# Nanobody design against a HEAT repeat domain-containing protein

Target, a HEAT repeat domain-containing protein: MNKTDSMAFLRAQQPLPDDDQLSQDLIDAYDVARRLFVADPDRAALSLFLRSFGTGDGWGVYPLVEDVFHACDRSDTVAAIREALEDPTLPDGSRYWVTQLAAAFPDSTLREGLARSLRSAHPDVREAAEMALEMLDRHATR

Starting nanobody, numbered sequentially along the chain: DVQLQESGGGLVQAGGSLRLSCAASGSIDSFLIVGWWRQAPGKEREFVARIGGNGDTRLADSVKGRFTISIDSAENTLALQMNRLKPEDTAVYYCFAYGVGSYWGQGTQVTVSS

Modelled complex:
Amino acid sequence: MNKTDSMAFLRAQQPLPDDDQLSQDLIDAYDVARRLFVADPDRAALSLFLRSFGTGDGWGVYPLVEDVFHACDRSDTVAAIREALEDPTLPDGSRYWVTQLAAAFPDSTLREGLARSLRSAHPDVREAAEMALEMLDRHATR
Amino acid sequence: DVQLQESGGGLVQAGGSLRLSCAASGSIDSFLIVGWWRQAPGKEREFVARIGGNGDTRLADSVKGRFTISIDSAENTLALQMNRLKPEDTAVYYCFAYGVGSYWGQGTQVTVSS
């Protein structure tokens, strides 16, 4: 699958089905797209990945998406995470994983988005937001 | 940093069994996701099994019914019981844990001879 096909695939998965409705073929294609953008970074894919997370952990693949963000410039990564956290249309499953990603890229500009995650109806999202703010506070005191 | 160490790999004949263990430097119960991935020669790393944050287990279709994933809280280890092994199961098996960030073990070789 080339970059153009991988972008089209991601646009079709906003978000992926929940874990109980995933298939092996679907998650394998998602992991191929993830590996492609790790090897050939493209900031245009960041917004798509941030809205791709269905409910669950993608059979263990969603944590690995962090590598896509490490492969891009930090400023692009932080800007994309901020935009997603502050987006009122962000899918519920995606808010959890975007909040987890915020903990990996601490930046003071993420506080407003993390405050939205703290007010989520979902306890897992609130817990992730507490951790991300703790990591941000540790980063700020350096 | 979390340290993960696999053990239990080796050479086994087709139809045989192996039990892999993964010891963690921190509490294994504190991770959101723990699991196993494998990489065969010349292939991409592939998912094998995981235990998620709600305790739910998922196994890849290729190992379902043959492999079992479990946590031994008393020993602080993640285990993979591998039964009815096939040559296609030959790979390096990696322990994986996710909490704040992802952690990988060094891998343990499993070789299944026909």
């Amino acid at each position: 699958m080339n970059k153009t096909d991988s972008m089209a695939f991601l646009r079709a998965q906003q978000p992926l089905p929940d874990d109980d409705q995933l298939s092996q073929d679907l998650i394998d294609a998602y992991d191929v797209a993830r590996r492609l953008f790790v090897a050939d970074p493209d900031r245009a894919a960041l917004s798509l990945f941030l809205r791709s997370f269905g409910t669950g952990d993608g059979w263990g693949v969603y944590p690995l998406v962090e590598d896509v963000f490490h492969a891009c410039d930090r400023s692009d990564t932080v800007a994309a995470i901020r935009e997603a956290l502050e987006d009122p249309t962000l899918p519920d499953g995606s808010r959890y994983w975007v909040t987890q990603l915020a903990a990996a890229f601490p930046d003071s500009t993420l506080r407003e988005g993390l405050a939205r995650s703290l007010r989520s109806a979902h306890p897992d999202v609130r817990e992730a937001a507490e951790m991300a703010l703790e990591m941000l506070d540790r980063h700020a005191t350096r | 940093d979390v340290q993960l160490q696999e053990s239990g790999g080796g050479l086994v004949q087709a139809g045989g069994s192996l039990r892999l263990s993964c010891a963690a430097s921190g509490s294994i119960d504190s991770f959101l996701i723990v699991g196993w991935w494998r990489q065969a020669p010349g292939k991409e790393r592939e998912f094998v099994a995981r235990i998620g944050g709600n305790g739910d287990t998922r196994l890849a279709d290729s190992v379902k019914g043959r492999f079992t994933i479990s946590i031994d809280s008393a020993e602080n280890t993640l285990a993979l019981q591998m039964n009815r092994l096939k040559p296609e199961d030959t790979a390096v098996y990696y322990c994986f844990a996710y909490g704040v960030g992802s952690y990988w073990g060094q891998g343990t070789q499993v070789t299944v001879s026909s």

All structures and binding effects here are computed, not measured.

Mutant 1. The binder's Asp29 (CDR1) changes to Ser and its Gly52 (CDR2) to Leu. Asp29 has no lasting contact with the target, and Gly52 only grazes target Asp57. Modeling suggests that the binder retains about the same affinity. Ser29 makes no lasting contact either, and Leu52 still only grazes Asp57, so the added hydrophobic bulk seems to find nothing to cover. The starting design remains the current lead.

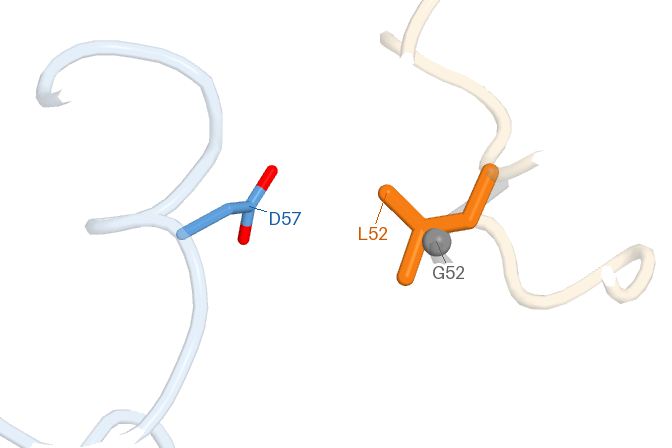
Binder Gly52 to Leu beside target Asp57, with the old side chain in gray, the new one in orange and target residues in blue. Dashes in these pictures mark polar contacts in a single prediction; only those that persist from model to model count as bonds in the text.

Mutant 2. Gly53 to Arg in CDR2 is paired with Gly99 to Phe in CDR3. Neither glycine is in steady contact with the target. One would expect this variant to bind much more tightly than the current lead. Arg53 reaches Tyr96 on a target helix, lying against it and forming a hydrogen bond, while Phe99 has no steady partner in this model. The new contacts point to the long arginine side chain as the likelier contributor, though the two changes are not tested apart. Both are carried forward.

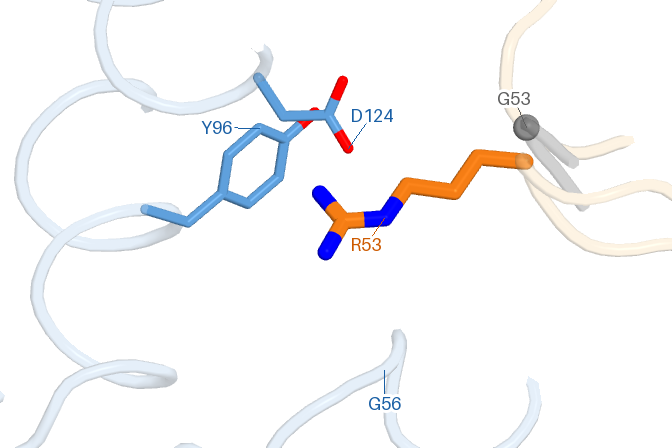
Binder Gly53 to Arg, with target Gly56, Tyr96 and Asp124.

Mutant 3. Two CDR2 residues change, Arg50 to Pro and Arg58 to Lys. Both arginines rest on Trp59 in a target loop. Arg50 also forms salt bridges with target Asp19 and Asp57, and Arg58 forms one with target Asp20. The modeled complex appears more stable than that of the current lead. Pro50 and Lys58 keep the Trp59 contact but none of the salt bridges. Meanwhile, Arg53 settles against target Asp57, hydrogen bonding to it through backbone and also to the backbone of target Gly56. Removing Arg50 may free Asp57 for Arg53, and the lost ion pairs may have been worth little if exposed to water. This mutant becomes the current lead.

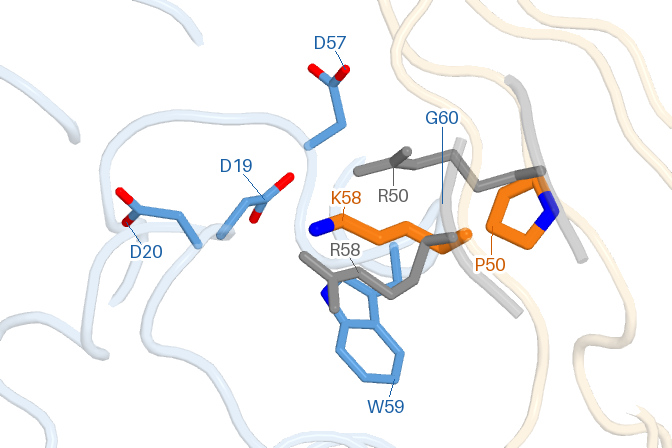
Binder Arg50 to Pro and Arg58 to Lys, with target Asp19, Asp20, Asp57, Trp59 and Gly60.

Mutant 4. Arg53 reverts to Gly, and Tyr98 in CDR3 changes to Phe. In the current lead, Arg53 has its contacts with target Gly56, Asp57 and Tyr96, including a salt bridge to Asp57, and forms another salt bridge to target Asp124. Tyr98 lies against target Pro63, Trp97 and Gln100 and hydrogen bonds to Gln100. The result is predicted to be a much looser binder. Gly53 only brushes Asp57, and Phe98 keeps the ring contacts but lacks the hydroxyl for the hydrogen bond. The salt bridge from binder Glu44 to target Arg35 also disappears. Losing the arginine's network probably matters most, although the hydroxyl may count too. Neither change is kept.

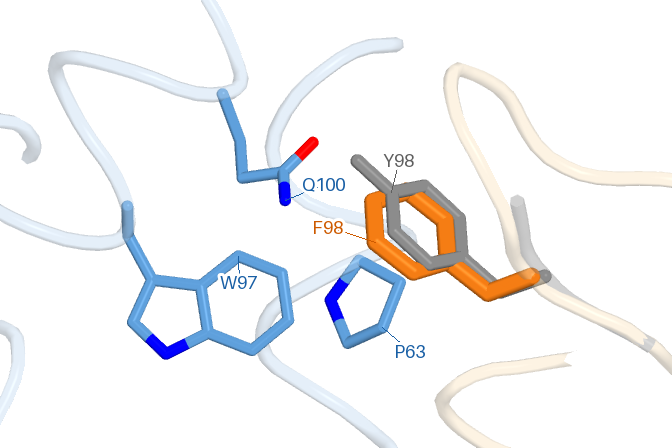
Binder Tyr98 to Phe, with target Pro63, Trp97 and Gln100.

Mutant 5. Arg53 changes to Ser and Phe99 to Tyr. Arg53 links the target's Asp57 loop to Asp124, and in the current lead Phe99 rests on Met131 of a target helix. The prediction is severely impaired binding. No reliable pose emerges, so there are no new contacts to read. Serine is too short to span the arginine's partners and has no charge, which could explain the loss, but the added hydroxyl at 99 cannot be ruled out. The current lead stands.

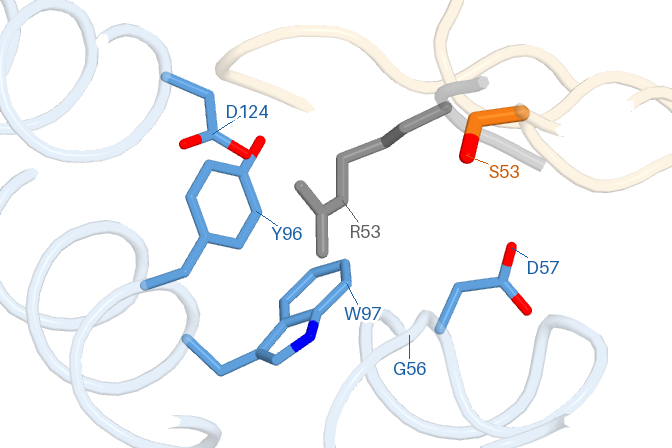
Binder Arg53 to Ser, with target Gly56, Asp57, Tyr96, Trp97 and Asp124.

Mutant 6. Ile33 to Tyr in CDR1 comes with Ser102 to Phe in CDR3. Ile33 sits against target Asp57, Pro63 and Trp97, while Ser102 lightly touches target Pro63 and Leu64. The computed effect on binding is strongly negative. Tyr33 keeps only Asp57, and Phe102 lies on target Leu64 and Asp67. A long, flat ring may fit poorly where the compact isoleucine meets Pro63 and Trp97, and placing a nonpolar ring beside Asp67 may carry its own cost. Both changes are dropped.

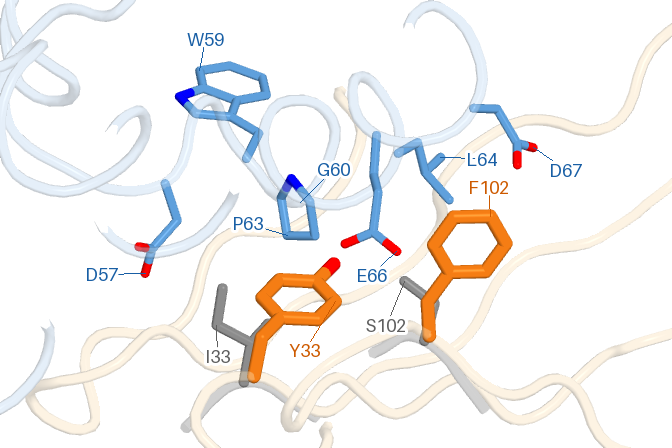
Binder Ile33 to Tyr and Ser102 to Phe, with target Asp57, Trp59, Gly60, Pro63, Leu64, Glu66 and Asp67.

Mutant 7. Gly52, which just reaches target Asp57, changes to Tyr, and Phe99, which covers target Met131, changes to Asp. Modeling suggests that the binder loses much of its affinity. The complex has no dependable pose, so any explanation rests on chemistry alone. Aspartate is a poor partner for methionine and brings negative charge toward an already acidic surface. Tyrosine might also crowd the Asp57 loop, although Leu52 is tolerated in the starting design. The current lead is unchanged.

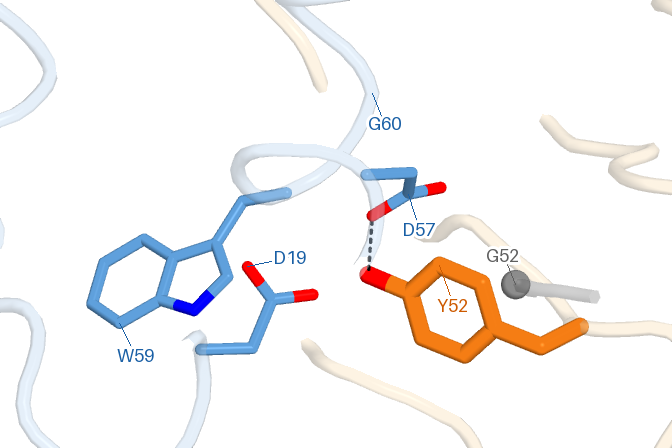
Binder Gly52 to Tyr, with target Asp19, Asp57, Trp59 and Gly60.

Mutant 8. Leu32 in CDR1 changes to Tyr and Arg53 to Asn. Leu32 has only glancing contact with target Tyr96 and Gln100, whereas Arg53 pairs with target Asp57 and Asp124. One would expect this variant to bind far more weakly than the current lead. Tyr32 rests against Gln100, but Asn53 holds no steady contact. The binder's Glu44 also loses its salt bridge to target Arg35, and its Tyr98 no longer hydrogen bonds to Gln100. A short, neutral amide seems unable to stand in for arginine, and Tyr32 may disturb Tyr98 at their shared partner. Neither change is adopted.

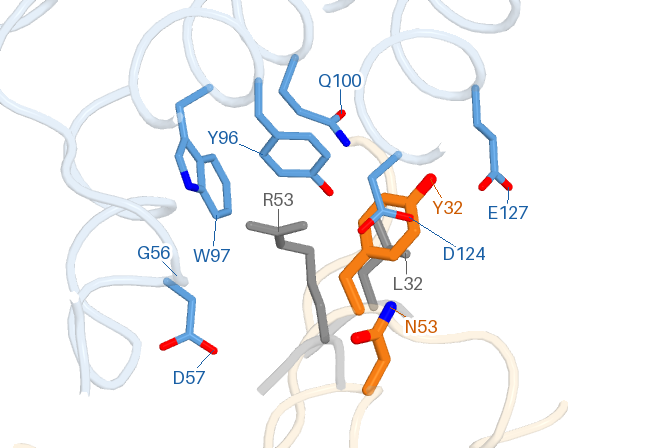
Binder Arg53 to Asn and Leu32 to Tyr, with target Gly56, Asp57, Tyr96, Trp97, Gln100, Asp124 and Glu127.

Mutant 9. Ile33 to Tyr is now combined with Val100 to Met in CDR3. Ile33 contacts target Asp57, Pro63 and Trp97, and Val100 contacts target Met131. With these changes, the modeled complex appears much less stable. Tyr33 keeps only Pro63. Met100 extends to target Met135 as well as Met131, but the hydrogen bond from binder Tyr98 to target Gln100 is lost. Both Tyr33 mutants give up Trp97 and fare badly in the predictions, which suggests that the ring is a poor fit here. The current lead stays.

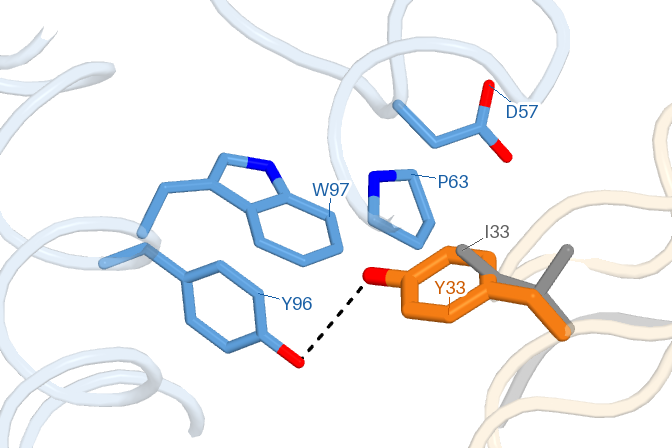
Binder Ile33 to Tyr, with target Asp57, Pro63, Tyr96 and Trp97.

Mutant 10. The changes are Arg53 to Leu and Lys58 to His. Arg53 combines charge pairing to target Asp57 and Asp124 with close contact on target Asp57 and Tyr96, and Lys58 lies on target Trp59. The resulting binder is predicted to be looser than the current lead. Leu53 preserves the close contacts and the backbone hydrogen bond to Asp57, but loses both salt bridges and the bond to target Gly56. His58 still lies on Trp59. Leucine appears to replace the arginine's nonpolar stem but not its charged tip. The mutant is set aside.

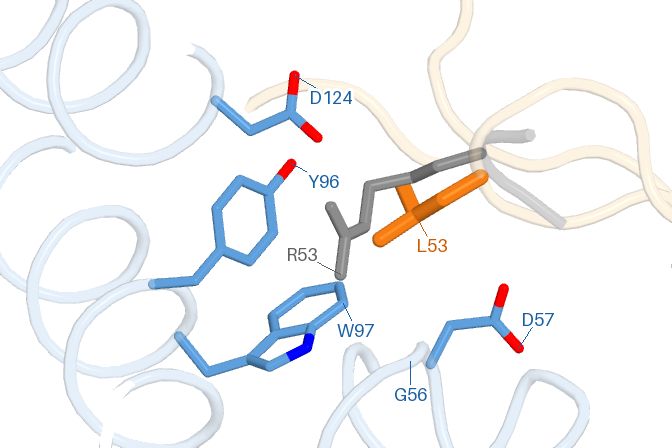
Binder Arg53 to Leu, with target Gly56, Asp57, Tyr96, Trp97 and Asp124.

Mutant 11. In the binder's CDR3, Phe96 changes to Tyr and Phe99 to Trp. They sit on target Leu64 and Met131, respectively. The model gives essentially unaltered binding. Each new ring keeps the same partner and finds no other, so these nonpolar contacts seem to accept a somewhat larger aromatic side chain without rewarding it. The current lead is retained.

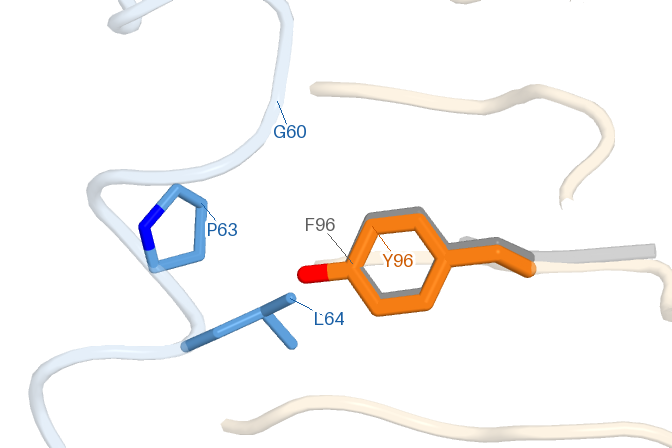
Binder Phe96 to Tyr, with target Gly60, Pro63 and Leu64.

Mutant 12. Arg53 changes to Lys and Val100 to Ile. Arg53 engages target Gly56, Asp57, Tyr96 and Asp124, and Val100 touches target Met131. The predicted effect on binding is negative. Lys53 keeps Tyr96 and the Asp124 salt bridge but lets go of Gly56 and Asp57. Ile100 adds target Ala103 and Met135, while binder Tyr98 loses its hydrogen bond to target Gln100. Lysine's amine probably cannot serve as many partners as arginine's broad guanidinium group, and the extra nonpolar contact does not make up the difference. Neither change is kept.

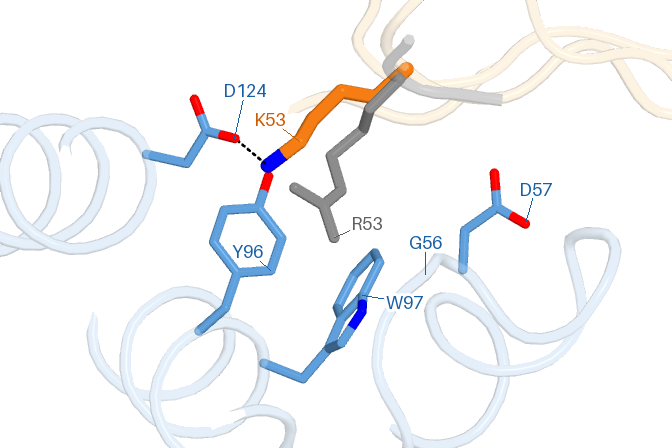
Binder Arg53 to Lys, with target Gly56, Asp57, Tyr96, Trp97 and Asp124.

Mutant 13. Arg53 to Met is paired with Tyr98 to Leu. Arg53 bridges target Asp57 and Asp124, while Tyr98 covers target Pro63 and Trp97 and hydrogen bonds to target Gln100. Modeling suggests a large loss of affinity. No trustworthy pose is found. Methionine has length without charge, and leucine has neither ring nor hydroxyl. Since uncharged Leu53 still allows a pose in mutant 10, the change at 98 may well share the blame. The current lead stands.

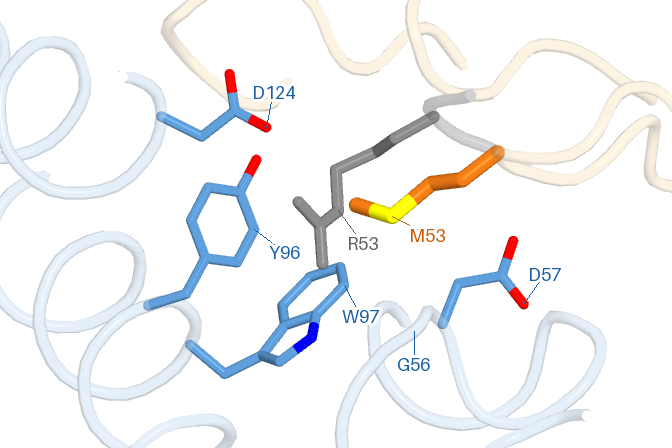
Binder Arg53 to Met, with target Gly56, Asp57, Tyr96, Trp97 and Asp124.

Mutant 14. Arg53 changes to Lys and Lys58 returns to Arg, a swap that preserves net charge. Arg53 holds the target's Asp57 loop along with Tyr96 and Asp124, and Lys58 rests on target Trp59. One would expect weaker binding than with the current lead. Lys53 again keeps only Tyr96 and Asp124. Arg58 lies on Trp59 without regaining its original salt bridge to target Asp20. The placement of the guanidinium group thus seems to matter beyond overall charge. The swap is not carried forward.

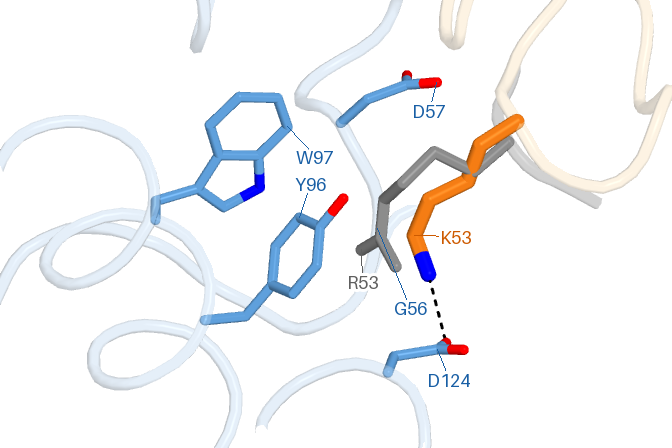
Binder Arg53 to Lys, shown with Gly56, Asp57, Tyr96, Trp97 and Asp124 of the target.

Mutant 15. Ile33 changes to Gln and Arg53 to Lys. Both original residues touch target Asp57, with Ile33 also against target Pro63 and Trp97, and Arg53 also reaching target Gly56, Tyr96 and Asp124. The modeled complex appears less stable than that of the current lead. Gln33 hydrogen bonds to Asp57 and touches target Gly60, and Lys53 trades its usual partners for a salt bridge to target Glu127. Binder Tyr98 moves its hydrogen bond from target Gln100 to Glu66, and binder Val100 picks up target Ala103. The predicted loss is of the same order as in the other Lys53 mutants, so glutamine may cost little itself. Both changes are dropped.

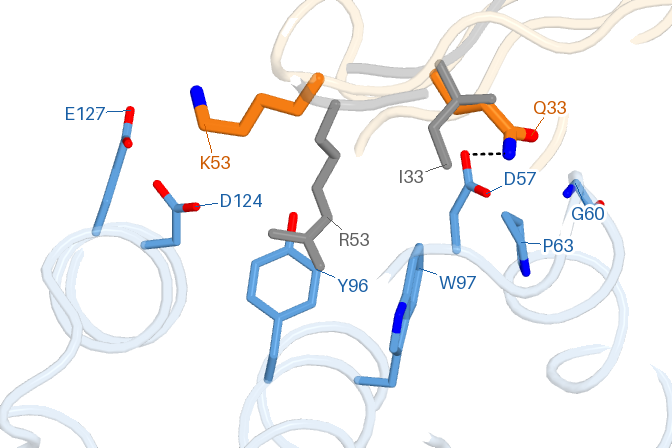
Binder Arg53 to Lys and Ile33 to Gln, with target Asp57, Gly60, Pro63, Tyr96, Trp97, Asp124 and Glu127.

Mutant 16. Pro50 changes to Gln and Arg53 to Trp. Pro50 rests on target Trp59, and Arg53 forms salt bridges to target Asp57 and Asp124. This binder is predicted to hold the target more loosely than the current lead. Gln50 keeps Trp59 and adds hydrogen bonds to Asp57 and the backbone of target Gly60. Trp53 spreads over target Gly56, Asp57, Tyr96 and Trp97 and keeps the backbone bond to Asp57, but the salt bridges are gone and binder Ile33 loses Trp97. Broader contact apparently does not replace charge pairing at this acidic site. The current lead stays.

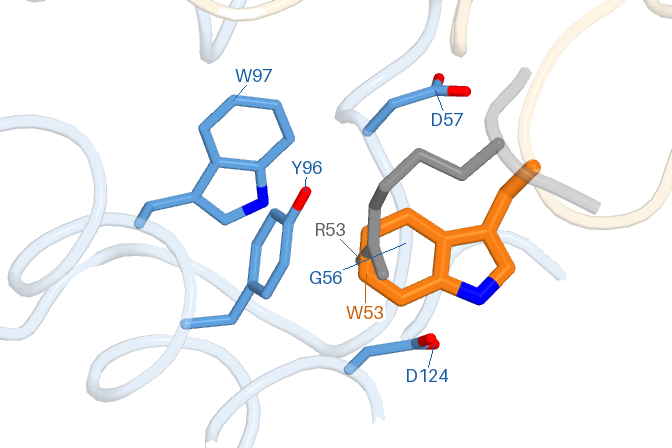
Binder Arg53 to Trp, with target Gly56, Asp57, Tyr96, Trp97 and Asp124.

The best design overall is mutant 3, which carries Arg50 to Pro, Gly53 to Arg, Arg58 to Lys and Gly99 to Phe. It has a confidently modeled interface and is predicted to bind far better than the starting nanobody.

Final sequence: DVQLQESGGGLVQAGGSLRLSCAASGSIDSFLIVGWWRQAPGKEREFVAPIGRNGDTKLADSVKGRFTISIDSAENTLALQMNRLKPEDTAVYYCFAYFVGSYWGQGTQVTVSS

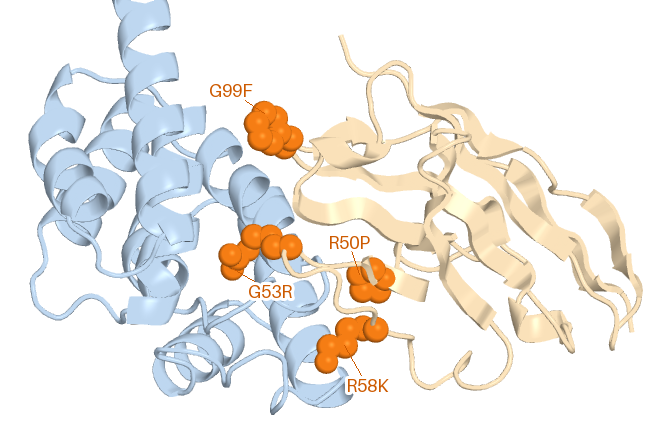
The whole final complex, with the target in pale blue, the binder in pale orange and the side chains that differ from the start as orange spheres.

The predictions favor, above all, arginine at binder position 53, where one side chain can lie on target Tyr96, bond to the Gly56 backbone and pair with Asp57 and Asp124. Every mutant that replaces it does worse, even with lysine, though each also carries a second change. They also favor a compact nonpolar residue, Ile33, against target Pro63 and Trp97, and Tyr98 on the same patch with its hydroxyl available to target Gln100.

Around this core, the models favor covering the target's nonpolar side chains. Binder Phe47, Pro50 and Lys58 meet target Trp59, and binder Trp37, Phe96 and Trp104 meet target Leu64. Binder Phe99 and Val100 meet target Met131, with Trp99 and Tyr96 tolerated together in the binder. Framework residues Glu44 and Asp61 add polar links to target Arg35 and Gln24, while salt bridges to target Asp19 and Asp20 appear dispensable. The predictions argue against tyrosine at binder position 33, short neutral residues at 53 and, less certainly, loss of the ring at 98 or an acidic residue at 99.